Designing a minibinder against an LLM class flavin-dependent oxidoreductase

The target is an LLM class flavin-dependent oxidoreductase from the TACK group, possibly a single domain of it.

Target sequence: MFGCQINSFGDVEGTVRACILAERSGFDLITLPDHLFHPLDEVFLPKPAWDSYIILSAVASKSKKLKIGPGVSDVIRRHPASILNQVVTLDHLSKGRAFLALGAGEVFNFYPLKDVKFNRPVQRLEEALRLIRLLLSSTRE

Starting binder: GRDEVRREAGGFVVLLPVRDPDYELVVYPLDSSDLARRMGKSDEELSEIIRELAEAANVEPRDILLFAVEPVRASS

Backbone model:
Amino acid sequence: MFGCQINSFGDVEGTVRACILAERSGFDLITLPDHLFHPLDEVFLPKPAWDSYIILSAVASKSKKLKIGPGVSDVIRRHPASILNQVVTLDHLSKGRAFLALGAGEVFNFYPLKDVKFNRPVQRLEEALRLIRLLLSSTRE
Amino acid sequence: GRDEVRREAGGFVVLLPVRDPDYELVVYPLDSSDLARRMGKSDEELSEIIRELAEAANVEPRDILLFAVEPVRASS
Repeated sequence: MFGCQINSFGDVEGTVRACILAERSGFDLITLPDHLFHPLDEVFLPKPAWDSYIILSAVASKSKKLKIGPGVSDVIRRHPASILNQVVTLDHLSKGRAFLALGAGEVFNFYPLKDVKFNRPVQRLEEALRLIRLLLSSTRE
Repeated sequence: GRDEVRREAGGFVVLLPVRDPDYELVVYPLDSSDLARRMGKSDEELSEIIRELAEAANVEPRDILLFAVEPVRASS
């Protein structure tokens, strides 16, 4: 399978159109970054990155074969139960084309959020993954 | 093992298909020439596609990351 990631800090509706164009061009899989802020911005104030799941929901409805998911959601900013709920909802909207994509997270995405603590990211990811695998196995029966 | 994988990745990343969680999707970054060859396209055809994606999304071509994806059976 061939995939591409389209950074989600440009035009929101244009990003949806870009995903559909990618499907028509022969790509099998699309990821959107799940960042709150643009990671490559060198300005003093971070720019927003648009929400990956909301954009992917529109892609799900307008695409036919494309596999879709974030690249990737971290388990610190988003609770693993919320990630699972969002991805399963996306899977329903896409009729079985969604994938779960998890990462430990990056400090720049938390820096403006004073109440979020970036501790034990790898351990929290492993615990979240075990829970998610158990829940996915039981819900698919 | 597991400690070596964590140290190499710098941040552990996992992709799981919702409908087939017994498989993980392994992501391999590719440059455009390698991807074009694998997709059966010329370098120019793929370069134009990337430009069109970037234009539609109002981003730069470098904001389009390219990769191959292979399903691998997840170990328990």

Nothing here is measured: structures and binding effects alike are computed predictions.

1. In the starting binder, our first reference, Val13 rests on target Val72, and Arg19 forms a salt bridge with target Asp91. What do alanine in place of Val13 and lysine in place of Arg19 do to binding? Prediction: Essentially nothing, so the reference stays. Ala13 keeps its contact, while Lys19 loses the salt bridge, which therefore seems dispensable.

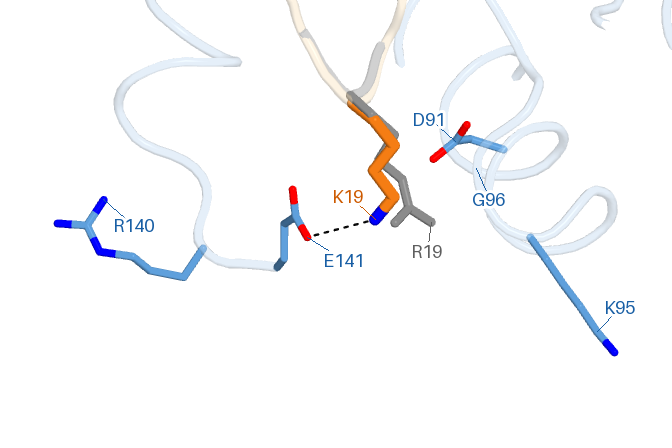
Lysine in place of Arg19 near target Asp91 and Gly96, with the old side chain gray, the new one orange and target residues blue. Dashes in these pictures mark polar contacts in a single prediction; a bond that most other predictions lack is treated as absent in the text.

2. Binder Leu35 lies against target Phe2 and Phe27, Asn58 grazes target Gly10 and Asp11, and Leu66 meets target Phe27. Is a variant with isoleucine in place of Leu35, aspartate in place of Asn58 and alanine in place of Leu66 an improvement or a regression? Prediction: Neither; it performs on par. Ile35 makes little contact and Ala66 still reaches target Phe27, suggesting that neither leucine is essential.

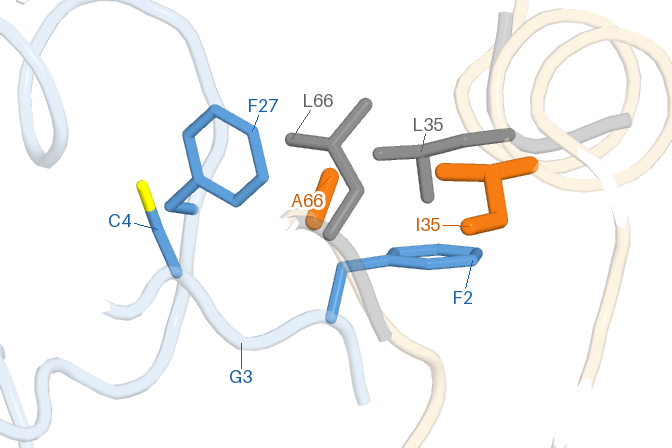
Alanine in place of Leu66 and isoleucine in place of Leu35, near target Phe2 and Phe27.

3. Binder Leu53 sits on the target helix at Ala18, Leu21 and Ala22, while Leu35 covers the two target phenylalanines. Tighter or looser binding with glutamine in place of Leu35 and phenylalanine in place of Leu53? Prediction: Looser. Gln35 only skims the surface, and Phe53 spreads to target Cys4, Ser25 and Phe27. The ring may be too bulky here, though its effect is not isolated.

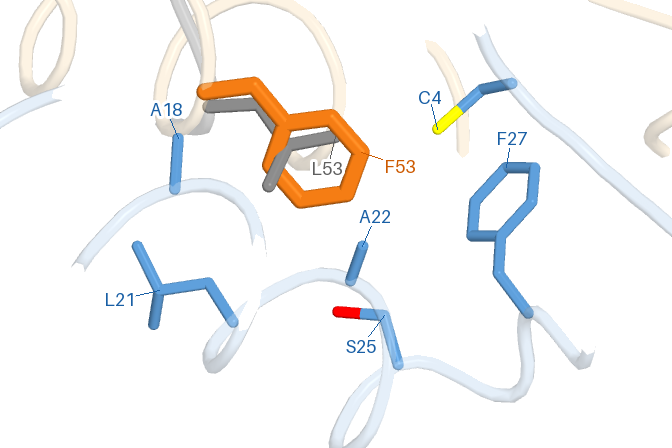
Phenylalanine in place of Leu53, among target Ala18, Leu21, Ala22 and Phe27.

4. Binder Arg19 and Glu24 form salt bridges with target Asp91 and Arg133, respectively. What follows from glutamine in place of Arg19 and arginine in place of Glu24? Prediction: Binding becomes weaker. Neither new residue holds a contact, and the binder shifts. Since the first bridge seemed dispensable in variant 1, reversing the charge opposite target Arg133 is the likelier cause.

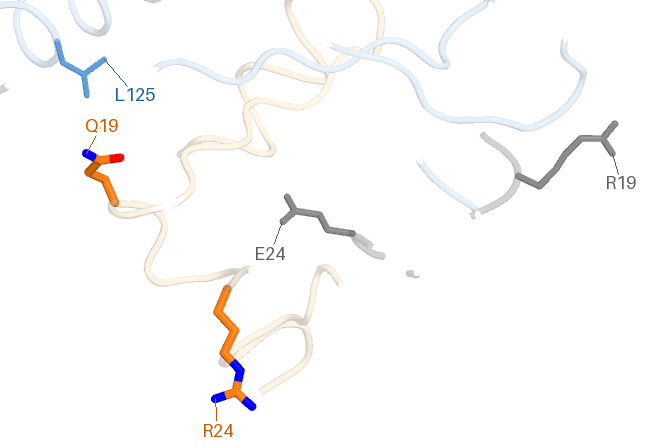
Glutamine in place of Arg19 and arginine in place of Glu24, with target Leu125 and the old binder overlaid on the new pose.

5. Binder Val18 touches target Asp91, Ala98 and Phe99, Glu24 pairs with target Arg133, and Ile49 meets target Ser25. Do threonine in place of Val18, glutamine in place of Glu24 and arginine in place of Ile49 bring an improvement or a regression? Prediction: A large regression. Arg49 keeps its contact, but Thr18 trades its packing and its backbone bond with target Ala98 for a hydrogen bond to target Arg140. The salt bridges to target Asp91 and Arg133 also vanish, so losses across this patch probably add up.

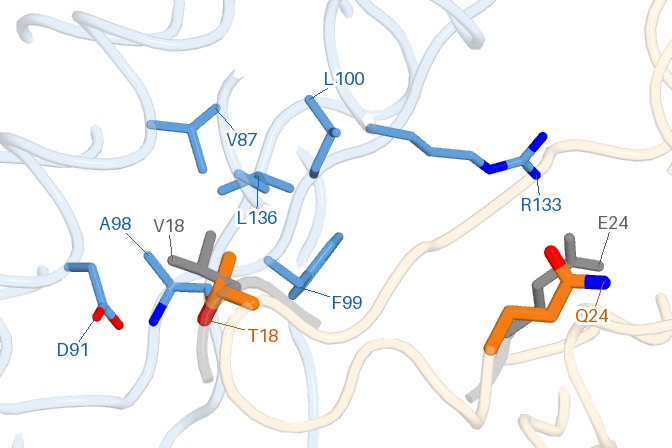
Threonine in place of Val18 and glutamine in place of Glu24, near target Asp91, Ala98 and Arg133.

6. Binder Phe12, Asp63 and Leu65 make backbone hydrogen bonds with target Ala104, Asn7 and Gln5, respectively. Tighter or looser with tyrosine in place of Phe12, glutamate in place of Asp63 and isoleucine in place of Leu65? Prediction: Neither, really. Tyr12 gains target Val122 and Leu125, Glu63 loses its backbone bond, and Ile65 behaves like leucine. The changes may cancel or simply matter little.

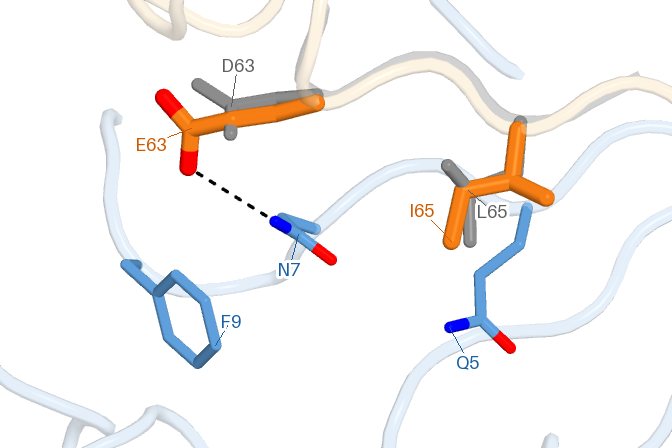
Glutamate in place of Asp63 and isoleucine in place of Leu65, beside target Gln5, Asn7 and Phe9.

7. Binder Leu25 touches target Phe99, Ala57 bonds to the backbone of target Asp11, and Leu66 meets target Phe27. How does binding respond to phenylalanine in place of Leu25, leucine in place of Ala57 and glutamine in place of Leu66? Prediction: It weakens. Phe25 and Leu57 reach more of the target, but the bond to target Asp11 goes, and Gln66 leaves target Phe27. Crowding at position 57 or polarity at 66 could be responsible.

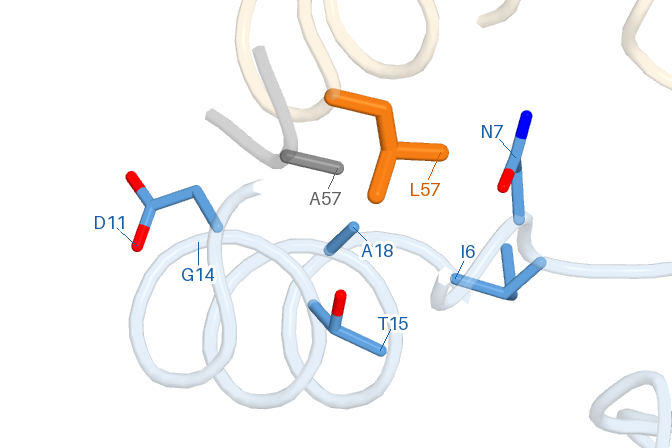
Leucine in place of Ala57, near target Ile6, Asp11, Thr15 and Ala18.

8. Binder Arg38 leans on target Phe2, Asn58 brushes target Gly10 and Asp11, and Leu65 pairs with target Gln5. Is a variant with leucine in place of Arg38, aspartate in place of Asn58 and methionine in place of Leu65 better or worse than the reference? Prediction: Neither; they are about level. All three positions keep their contacts, which apparently do not require the original side chains.

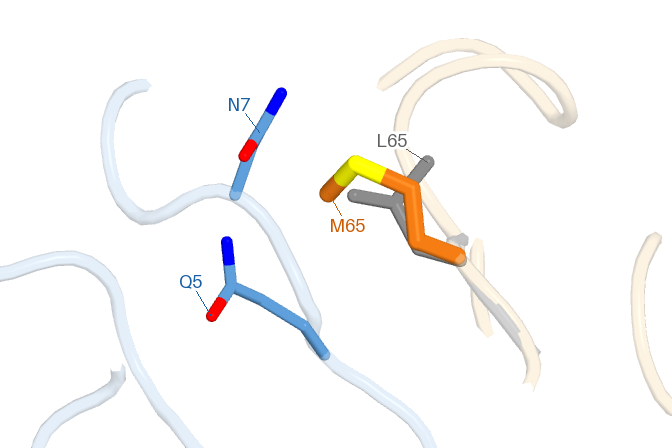
Methionine in place of Leu65, beside target Gln5 and Asn7.

9. Binder Gly11 grazes target Ala104, and Phe12 bonds to that residue's backbone. Tighter or looser with glutamine in place of Gly11 and proline in place of Phe12? Prediction: Tighter, and this variant becomes the reference. Neither new residue settles on the target, and contacts elsewhere are both gained and lost, so they do not explain the result. Proline may help by restricting the backbone.

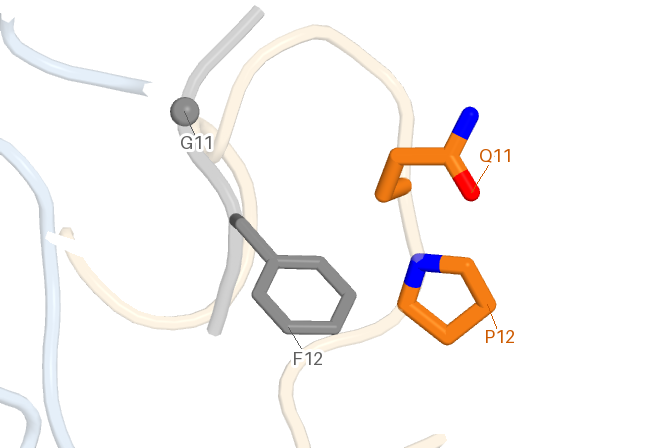
Proline in place of Phe12 and glutamine in place of Gly11, with the old binder overlaid on the new pose and no target residue near enough to draw.

10. Binder Leu35 covers target Phe2 and Phe27, and Ala56 faces target Ala18. What consequence do asparagine in place of Leu35 and asparagine in place of Ala56 have? Prediction: Binding becomes weaker. Asn35 scarcely reaches target Phe2, while Asn56 stays against target Ala18. Polar amides probably suit these nonpolar surfaces poorly, though either substitution could dominate.

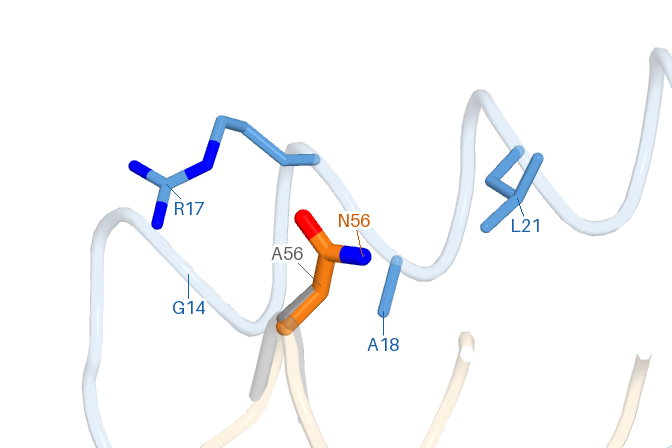
Asparagine in place of Ala56, near target Gly14, Arg17, Ala18 and Leu21.

11. Binder Arg2 touches target Pro39 and Leu40, and Val5 touches target Gln5 and Gly71. Are serine in place of Arg2 and threonine in place of Val5 an improvement or a regression? Prediction: Neither; the variant is on par. Both positions give up their packing, suggesting that these contacts near the chain's start contribute little.

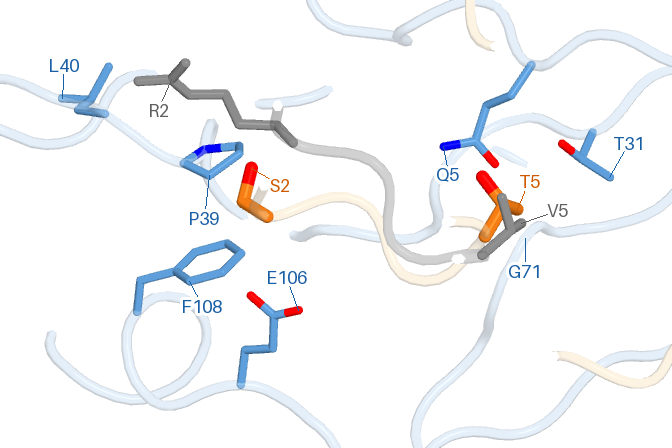
Serine in place of Arg2 and threonine in place of Val5, with target Gln5, Pro39, Leu40 and Gly71.

12. Binder Glu4 contacts target His35, Gly71 and Val72, close to the like-charged target Glu106, and Ala68 touches target Phe2. Tighter or looser with arginine in place of Glu4 and glycine in place of Ala68? Prediction: Neither, really. Arg4 finds no lasting partner, and Gly68 only grazes target Met1. Relief of charge repulsion may offset the lost contacts.

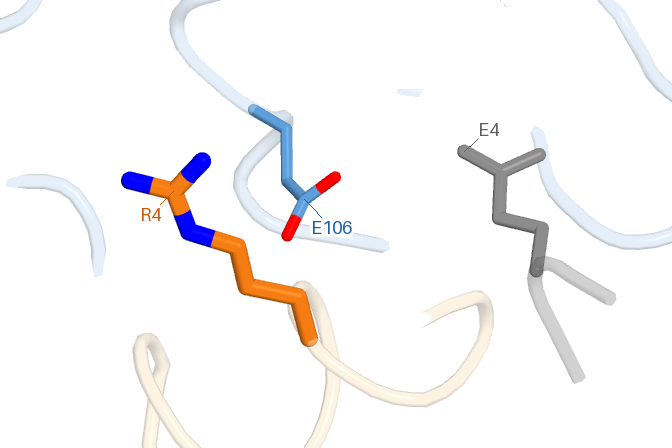
Arginine in place of Glu4, with target Glu106 and the old binder overlaid on the new pose.

13. Binder Leu25 now touches target Met1, Leu53 sits on the target helix, and Phe67 lies across target Gly3, Cys4, Gln5 and Leu29. What happens with valine in place of Leu25, phenylalanine in place of Leu53 and leucine in place of Phe67? Prediction: Binding weakens. Val25 loses contact, Leu67 no longer reaches target Gln5 or Leu29, and Phe53 sits as in variant 3. Both reduced strand coverage and excess bulk at the helix are plausible causes.

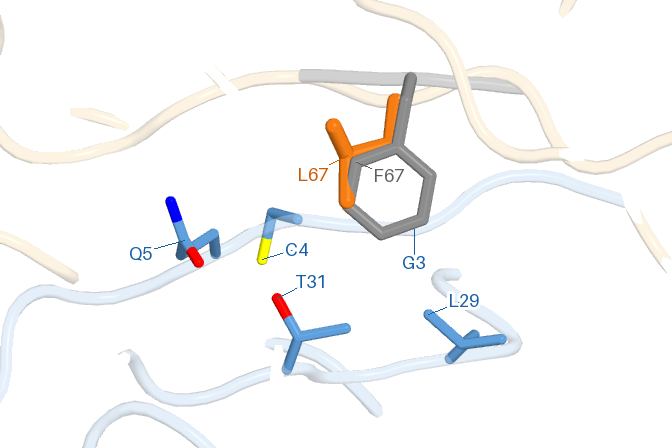
Leucine in place of Phe67, near target Gly3, Cys4, Gln5 and Leu29.

14. Binder Glu8 skims target Val72, Gly103 and Ala104, Ala9 has no stable partner, and Leu65 lies against target Gln5. Do tryptophan in place of Glu8, asparagine in place of Ala9 and glutamine in place of Leu65 make an improvement or a regression? Prediction: An improvement, and all three carry forward into the reference. Trp8 nestles against target Gln5, Thr31, Gly71 and Val72, Asn9 makes only faint contact, and Gln65 keeps just the backbone bond. Binder Gln11 also gains hydrogen bonds to the backbone of target Ala104 and Gly105. The broad indole ring is a likely contributor, although it is never tested alone.

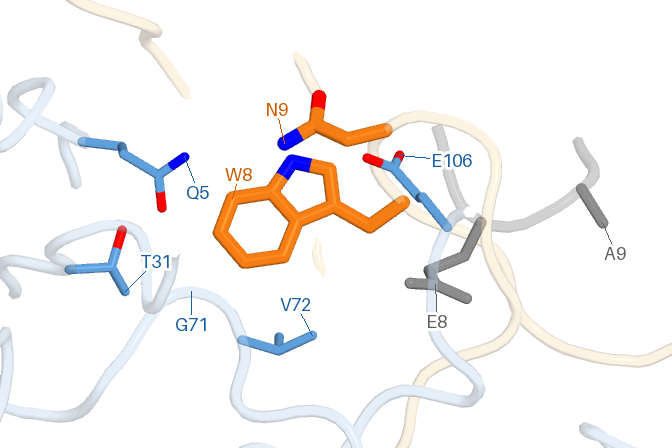
Tryptophan in place of Glu8 and asparagine in place of Ala9, near target Gln5, Thr31, Gly71 and Val72, with the old binder overlaid on the new pose.

15. Binder Arg38 rests on target Phe2, while Ser76 holds no contact. Tighter or looser with lysine in place of Arg38 and histidine in place of Ser76? Prediction: Neither, really. His76 stays free and Lys38 keeps the contact, probably because its aliphatic stem serves as well as arginine's.

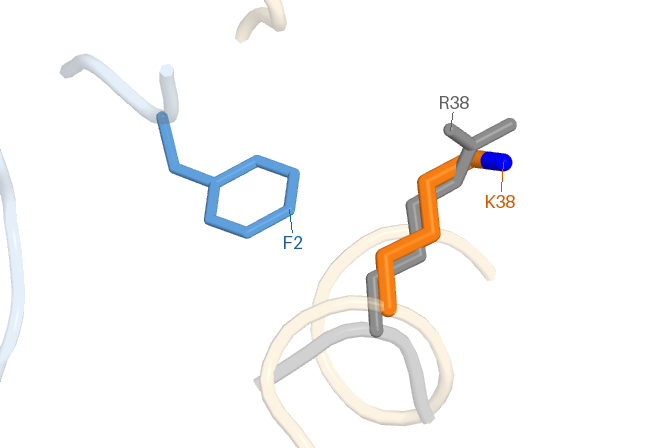
Lysine in place of Arg38, beside target Phe2.

16. Binder Tyr23 has no regular target partner, Leu35 covers target Phe2 and Phe27, and Asp63 engages target Asn7 and Phe9. What do serine in place of Tyr23, alanine in place of Leu35 and glutamine in place of Asp63 do to binding? Prediction: It is about unchanged. Ser23 and Ala35 hold no contacts, and Gln63 retains the backbone bond to target Asn7. Lost Leu35 packing alone thus seems unlikely to explain variants 3 and 10.

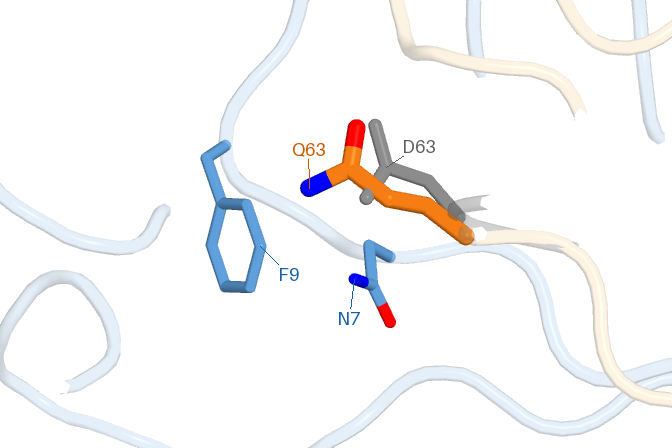
Glutamine in place of Asp63, beside target Asn7 and Phe9.

17. Binder Val18 touches target Asp91 and Phe99, Asp63 engages target Asn7 and Phe9, and Leu66 meets target Phe27. Is a variant with tyrosine in place of Val18, alanine in place of Asp63 and phenylalanine in place of Leu66 a step forward or back? Prediction: Neither; it roughly matches the reference. Tyr18 reaches target Leu84, Val88 and Leu136, and Phe66 adds target Cys4. Tyr18 and Ala63 keep their backbone bonds, which may help explain the tolerance.

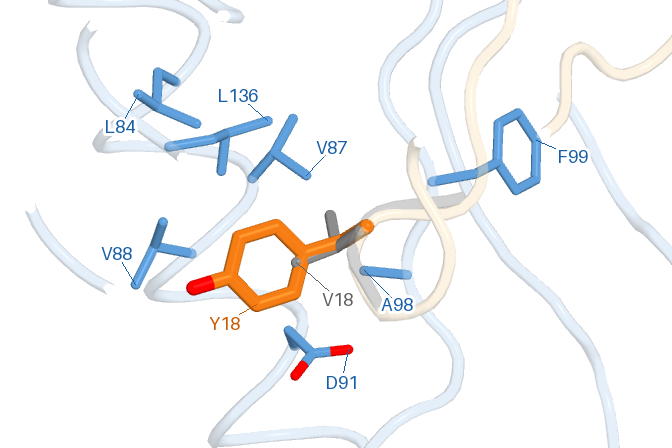
Tyrosine in place of Val18, among target Leu84, Val88, Asp91 and Leu136.

18. Binder Leu25 touches target Phe99, Leu35 covers target Phe2 and Phe27, and Phe67 spans target Gly3 to Gln5 and Leu29. Tighter or looser with isoleucine in place of Leu25, tyrosine in place of Leu35 and asparagine in place of Phe67? Prediction: Looser. Ile25 and Tyr35 keep and extend their contacts, whereas Asn67 retains only its backbone bond to target Gly3. The missing ring is the likeliest cause, in line with variant 13.

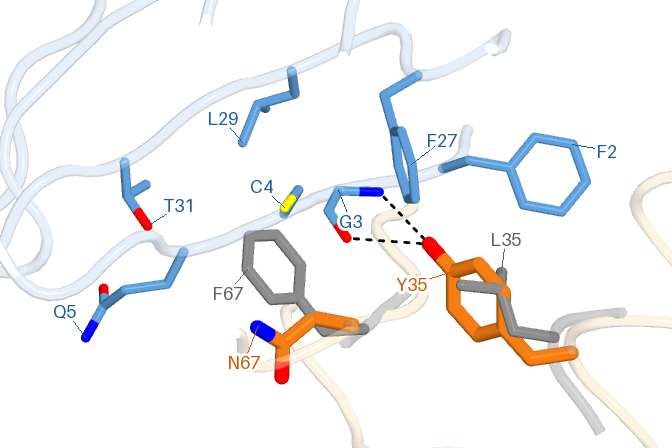
Asparagine in place of Phe67 and tyrosine in place of Leu35, near target Phe2, Gly3, Phe27 and Leu29.

19. Binder Lys41 brushes target Ser25, and Asp63 hydrogen-bonds with target Asn7. What consequence do methionine in place of Lys41 and methionine in place of Asp63 have for binding? Prediction: None to speak of. Met41 remains peripheral, and Met63 lies against target Asn7 and Phe9 without the hydrogen bonds, which appear optional.

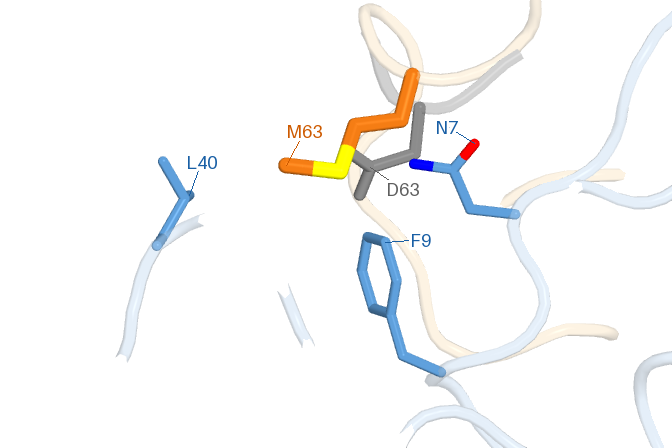
Methionine in place of Asp63, near target Asn7, Phe9 and Leu40.

The best predicted design is variant 14, whose interface is modelled with confidence. It differs from the start by Trp8, Asn9, Gln11, Pro12 and Gln65.

Final binder: GRDEVRRWNGQPVVLLPVRDPDYELVVYPLDSSDLARRMGKSDEELSEIIRELAEAANVEPRDIQLFAVEPVRASS

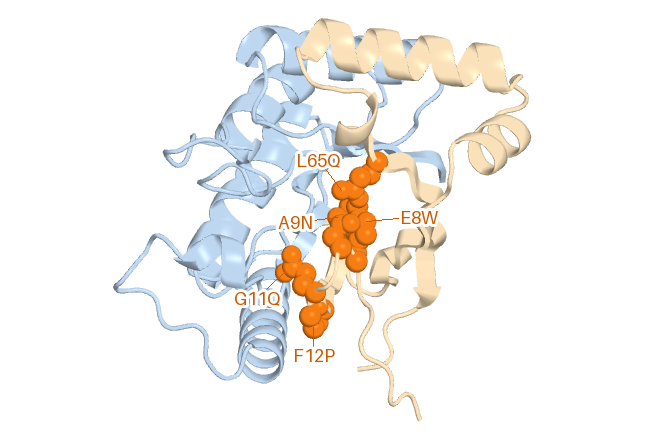
The final complex, with the target pale blue, the binder pale orange and side chains that differ from the start as orange spheres.

What, then, does this target want? The predictions favor a binder that pairs backbones along two stretches: binder Pro12, Val14, Leu16 and Val18 with target Ala104, Leu102, Leu100 and Ala98, and binder Asp63, Gln65, Phe67 and Val69 with target Asn7, Gln5, Gly3 and Met1. On that frame they favor an aromatic ring at binder position 67, an acid at 24 facing target Arg133, and leucine at 53 with small residues at 56 and 57 along the target helix. The predicted gains come from Gln11 with Pro12, and from Trp8 with Asn9 and Gln65.

Binder positions 38, 63 and 65 accept varied side chains, and 66 accepts small or large nonpolar ones. The predictions disfavor variants that remove the acid at 24 or the ring at 67, enlarge 53, 56 or 57, or put threonine at 18 or a polar amide at 35 or 66. Every variant that replaces Leu25 also fares worse. Because substitutions always come in groups, each preference at a single position remains an inference.